# A minibinder for a Flavobacterium CheY-like receiver domain

Target, a CheY protein or CheY-like receiver domain: MKDPKLLFYLDDDRDDLTFFKDAAAQLGHLVTTYTNAPDLMLDLNLAAEKPHAIFLDVHMPLVNGEEILAVLKQSNDWKNIPVVMISGAYPKKLVKQYTDSGADYLMKKRSTMPDLKTAIDEALQSLPMTSV

Starting 93-residue minibinder: SLSILEQYGIFSMSKKDLLILAKTVKVLGKSKDPKDRALADKLRELVMKPGATGKDFAKVIEEVVKEVDMDDLFKKMGVTAKEFDDFYKNLLQ

The site spans two helical stretches of the target and their adjoining loops. One presents Pro38, Leu42 and Leu46 beside the acidic Asp39 and Asp43; the other runs from Glu67 through Val71 toward Trp78. Every structure and effect on binding described here is a computational prediction, not a measurement.

Each variant is compared with the parent sequence, the best design so far. Residues belong to the binder unless marked as the target's.

## The N-terminal loop and first two helices

What's the predicted binding outcome of Leu2→Gln + Leu5→Phe + Leu18→Tyr?

Result: A large predicted reduction. In the parent's loop, Leu2 grazes target Gln74 and Asn76 while Leu5 meets target Ser75; on helix 1, Leu18 lies against target Asn45 and Leu46. The variant cannot be placed reliably. The aromatic rings may fit poorly, but no swap is isolated.

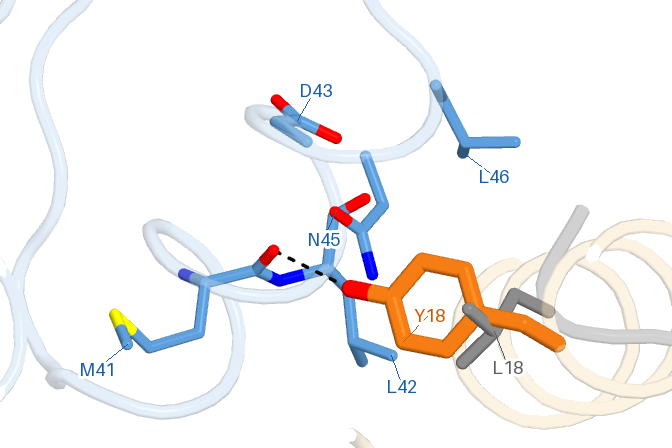
Leu18→Tyr, with the old side chain gray, the new one orange, and target Met41 through Leu46 blue. The close-ups each come from a single predicted structure, whose polar contacts are dashed; the discussion ignores those that don't recur across predictions.

What is the expected outcome of Ile4→Leu + Gly9→Phe + Leu19→Ala?

Result: Improved binding is expected, and all three swaps carry forward. Leu4 reaches target Ala70 and Val71 as well as Gln74, Phe9 finds no lasting contact, and Ala19 largely withdraws from target Leu46, which Leu18 also releases. Tyr8 gains a hydrogen bond to target Glu67, and Phe11 reaches target Val71. Better burial of that valine may explain the gain.

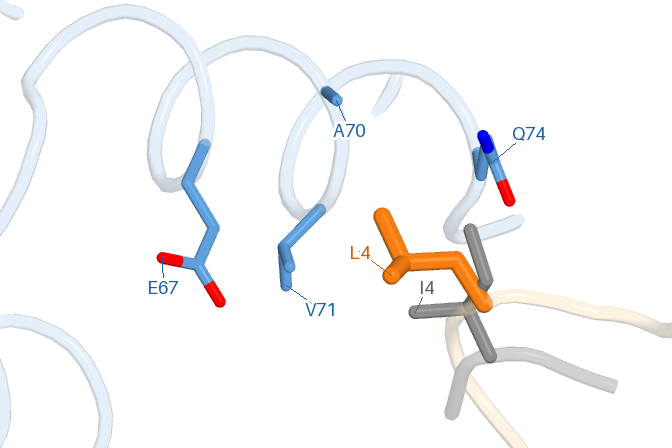
Ile4→Leu beside target Glu67, Ala70, Val71 and Gln74.

How does Leu5→Gln + Leu18→Phe + Arg44→Lys affect recognition of the target?

Result: Predicted recognition suffers greatly. Polar Gln5 gives up leucine's contacts with target Val71, Gln74 and Ser75. On helix 2, Lys44 keeps the salt bridge to target Asp39 but loses arginine's packing there. Phe18 adds target Leu42 and Trp78, yet the new contacts apparently do not compensate.

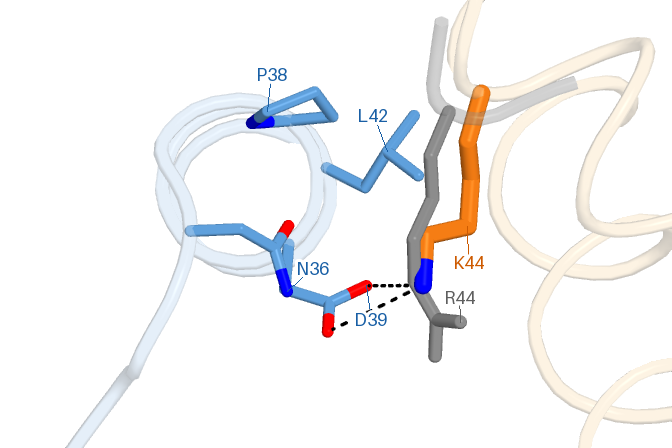
Arg44→Lys beside target Asn36, Pro38, Asp39 and Leu42.

How does the Lys15→Arg + Leu18→Tyr + Val47→Tyr variant compare with the parent sequence?

Result: It is predicted to bind far more weakly. In the parent, Lys15 has no stable partner, Leu18 meets target Asn45, and Val47 nestles against target Pro38 and Leu42. The variant's position is uncertain, so crowding by the larger tyrosines is only a possibility.

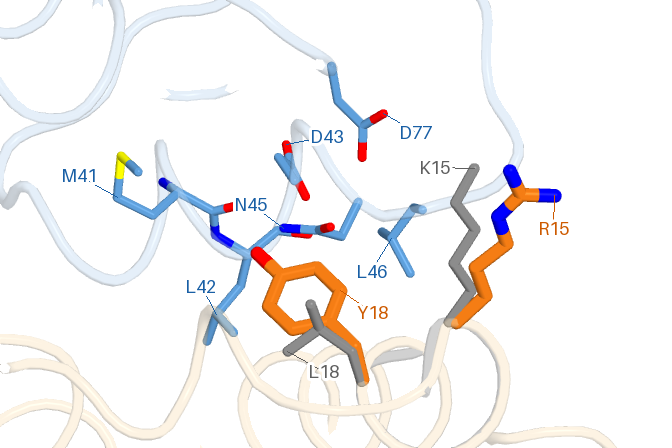
Leu18→Tyr and Lys15→Arg overlaid on the parent's pose, near target Met41 through Leu46 and Asp77.

After Leu5→Gly, how well does this binder bind?

Result: Less well than before, by prediction. With no side chain, Gly5 loses target Val71, Gln74 and Ser75. Leu4 also leaves target Ala70, and Met48 leaves target Ala37. This single swap suggests that leucine both covers nonpolar surface and steadies the loop.

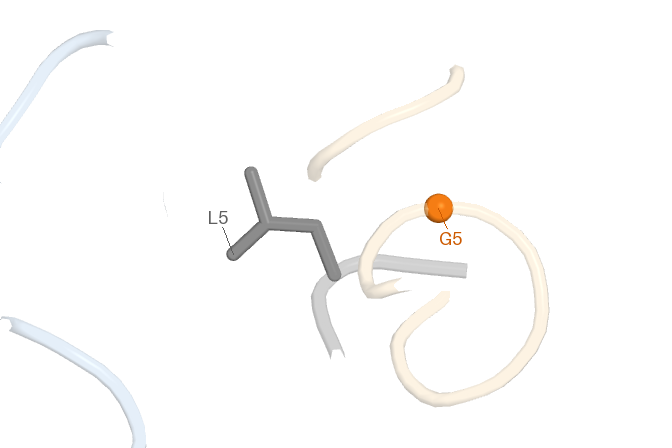
Leu5→Gly, with the parent overlaid on the new pose and no target residue near enough to draw.

Is this binder improved by Leu5→Arg + Tyr8→Lys + Arg44→Met?

Result: It appears not; predicted binding worsens sharply, and no dependable complex emerges. Leu5 and Tyr8 both cover target Val71 in the parent, where charges would be costly to bury. Neutral methionine also cannot reproduce Arg44's salt bridge to target Asp39. Any of these could contribute.

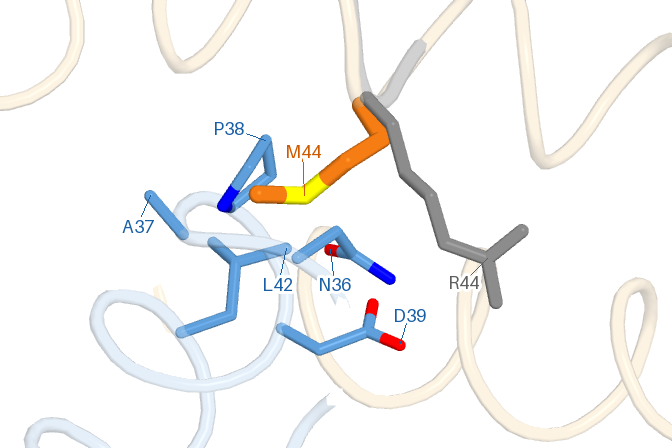
Arg44→Met overlaid on the parent's pose, near target Pro38, Asp39 and Leu42.

## Around target Asp39 and Leu42

What's the computed outcome of Leu21→Tyr?

Result: A reduction in predicted binding. Leu21 rests against target Leu42, whereas tyrosine only brushes it. A branched aliphatic side chain seems to match this spot better than a flat ring with a polar tip.

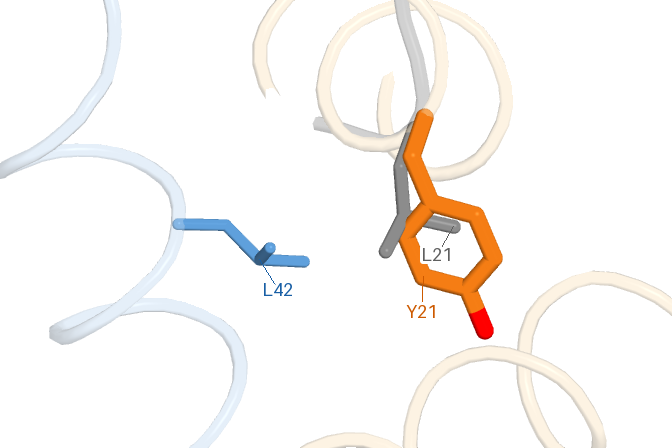
Leu21→Tyr beside target Leu42.

What should be expected from Arg44→Glu?

Result: Greatly diminished binding is predicted. Arg44 lies along target Pro38 and pairs with target Asp39, while the variant has no trustworthy placement. Reversing the charge probably turns that attraction into repulsion.

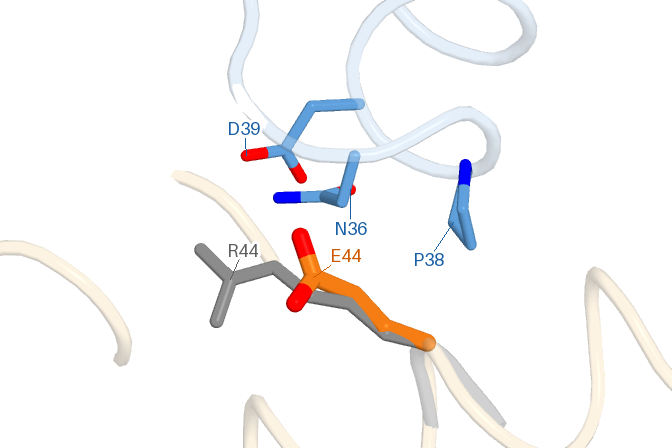
Arg44→Glu overlaid on the parent's pose, near target Asn36, Pro38 and Asp39.

What does Ala22→Gly + Lys82→Glu do to recognition?

Result: Predicted recognition improves, and both swaps join the parent sequence. Ala22 sits against target Leu42 and Leu46, which Gly22 only skims. However, Lys15 gains a backbone hydrogen bond to target Asn45, and Lys23 reaches target Leu46. Removing the methyl may let helix 1 settle differently. Position 82 makes no persistent contact either way, though its contribution cannot be excluded.

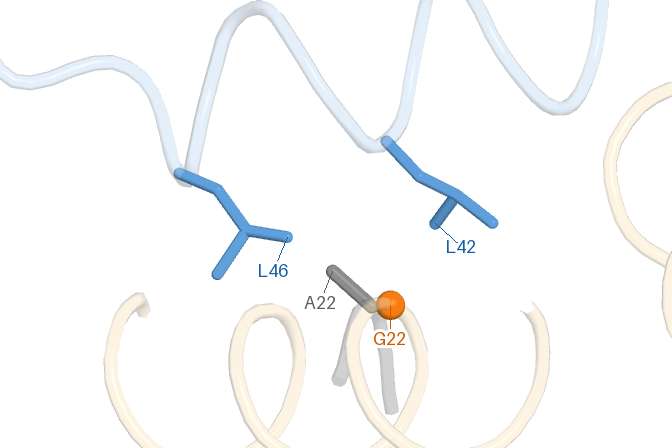
Ala22→Gly beside target Leu42 and Leu46.

## Helix 3 and the N-terminal loop

How does a variant with Glu67→Leu in the binder compare with its parent?

Result: It is predicted to bind more tightly, so the swap is kept. Neither side chain at this helix 3 position steadily touches the target, and the contacts do not explain the gain.

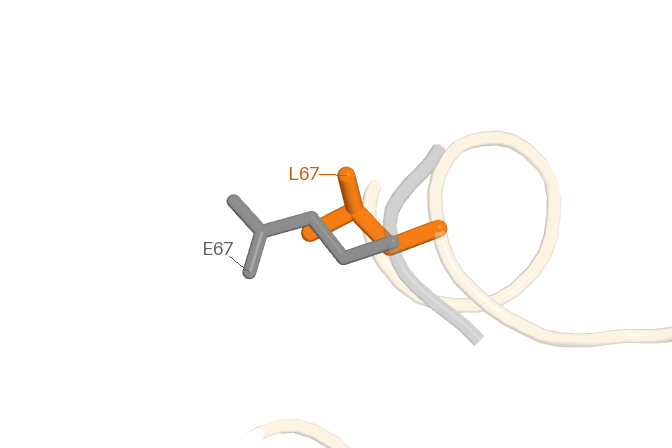
The binder's Glu67→Leu, with no target residue near enough to draw.

After Leu4→Phe + Leu5→Glu + Met48→Tyr, how well does the binder bind?

Result: Far less well, according to the prediction, with no clear binding arrangement. The parent's two leucines cover target Val71 and Gln74, and Met48 meets target Ala37 and Pro38. A charge and two rigid rings may disrupt this largely nonpolar fit.

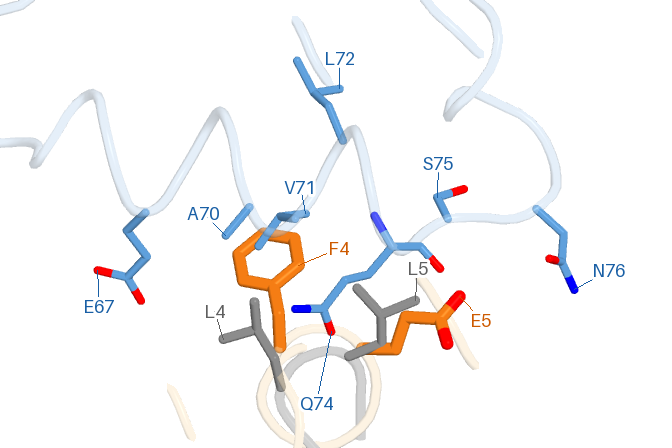
Leu4→Phe and Leu5→Glu overlaid on the parent's pose, near target Ala70, Val71, Gln74 and Ser75.

## Facing target Leu46 and Glu67

Is the binder improved by Ala19→Gln?

Result: It appears not; modelled binding worsens. Ala19 lightly touches target Asn45 and Leu46, while glutamine presses against the leucine. Added contact need not help, perhaps because a polar amide is a poor partner for hydrocarbon.

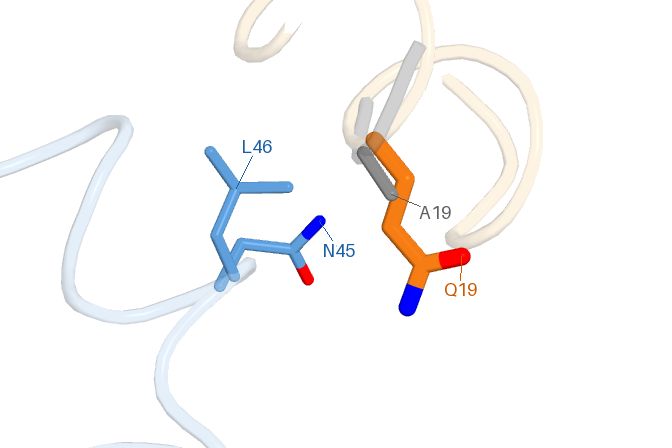
Ala19→Gln beside target Asn45 and Leu46.

What's the modelled outcome of Tyr8→Ser?

Result: A large reduction in predicted binding, leaving the binder's placement unresolved. Tyr8 covers target Val71 and hydrogen-bonds to target Glu67. Serine retains a hydroxyl but is probably too short for either job.

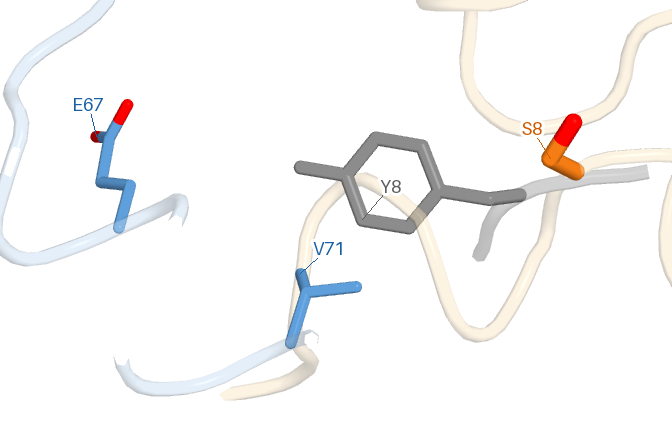
Tyr8→Ser beside target Glu67 and Val71.

What is the expected outcome of Ala19→Lys + Asp72→Lys?

Result: Strongly diminished binding is expected, and no reliable complex is found. Ala19 borders target Asn45 and Leu46, while Asp72 on helix 4 has no regular target partner. Lysine may suit position 19 poorly, as glutamine seems to, but the charge reversal at 72 could also matter.

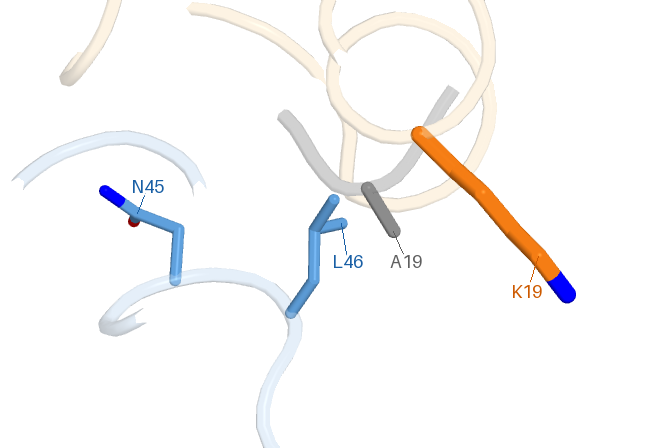
Ala19→Lys beside target Asn45 and Leu46.

## Around the target's Asp39 and Asp43

How does Lys26→Asn + Arg44→Val affect recognition?

Result: Computed recognition suffers severely. In the parent, Lys26 pairs with target Asp43 and Arg44 with target Asp39. Neither neutral replacement can form a salt bridge, which may be why the variant lacks a well-defined placement.

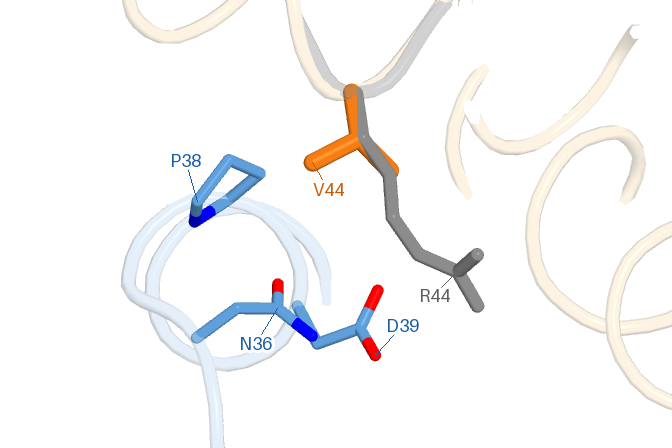
Arg44→Val overlaid on the parent's pose, near target Asn36, Pro38 and Asp39.

How does the Lys26→Arg + Val47→Ile + Leu92→Ala variant compare with the parent sequence?

Result: It is predicted to bind much more weakly. Arg26 keeps the bridge to target Asp43, Ile47 still meets target Pro38 and Leu42, and position 92 remains without steady contact. Elsewhere, Leu5 loses target Gln74, and Lys15 loses both its backbone hydrogen bond to target Asn45 and a salt bridge to target Asp77. Slightly larger side chains might shift the binder, but the responsible swap is unknown.

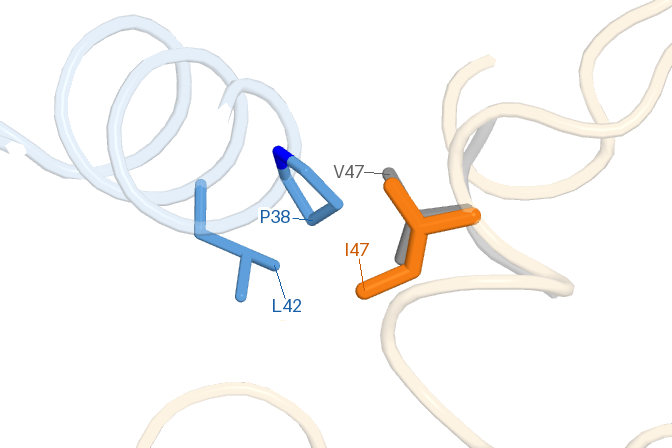
Val47→Ile beside target Pro38 and Leu42.

After Lys26→Arg + Arg44→Ile, how well does the binder bind?

Result: Far less well than before, as modelled, with no secure position on the target. Arg26 preserves the charge facing target Asp43, but isoleucine cannot pair with target Asp39 as Arg44 does. That loss is a plausible cause, although Arg26 may contribute.

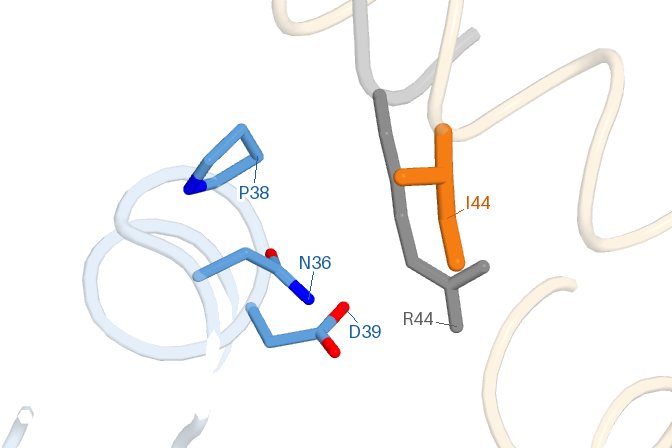
Arg44→Ile beside target Asn36, Pro38 and Asp39.

## The whole interface

The best design carries Ile4→Leu + Gly9→Phe + Leu19→Ala + Ala22→Gly + Glu67→Leu + Lys82→Glu. Its interface is confidently modelled, and its predicted binding is far better than the starting design's.

Its sequence: SLSLLEQYFIFSMSKKDLAILGKTVKVLGKSKDPKDRALADKLRELVMKPGATGKDFAKVIEEVVKLVDMDDLFKKMGVTAEEFDDFYKNLLQ

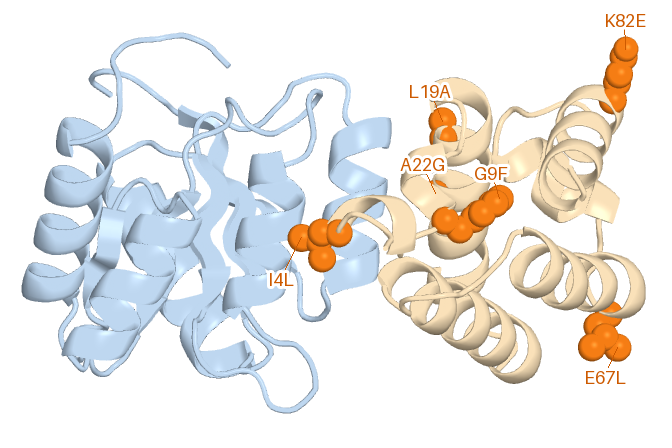
The whole complex, with the target pale blue, the binder pale orange, and side chains that differ from the start as orange spheres.

The predictions favor a hydrophobic cluster of Leu4, Leu5, Tyr8 and Phe11 around target Val71, with the tyrosine also hydrogen-bonding to target Glu67. A second nonpolar group, Leu21, Val25, Val47 and Met48, covers target Ala37, Pro38 and Leu42. Positive side chains complement the target's acids: Arg44 for target Asp39, Lys26 for target Asp43, and Lys15 for target Asp77. Single swaps most directly support Leu5, Tyr8, Leu21 and Arg44.

Near target Leu46, the predictions favor small residues: alanine at 19 and, less certainly, glycine at 22. They also favor the binder's Leu67, for unexplained reasons. They argue against shortening 5 or 8, placing an acid at 44, or introducing tyrosine at 21 or a long polar chain at 19. Aromatics at 4, 5, 18, 47 and 48 also warrant caution, though that evidence comes only from combined swaps.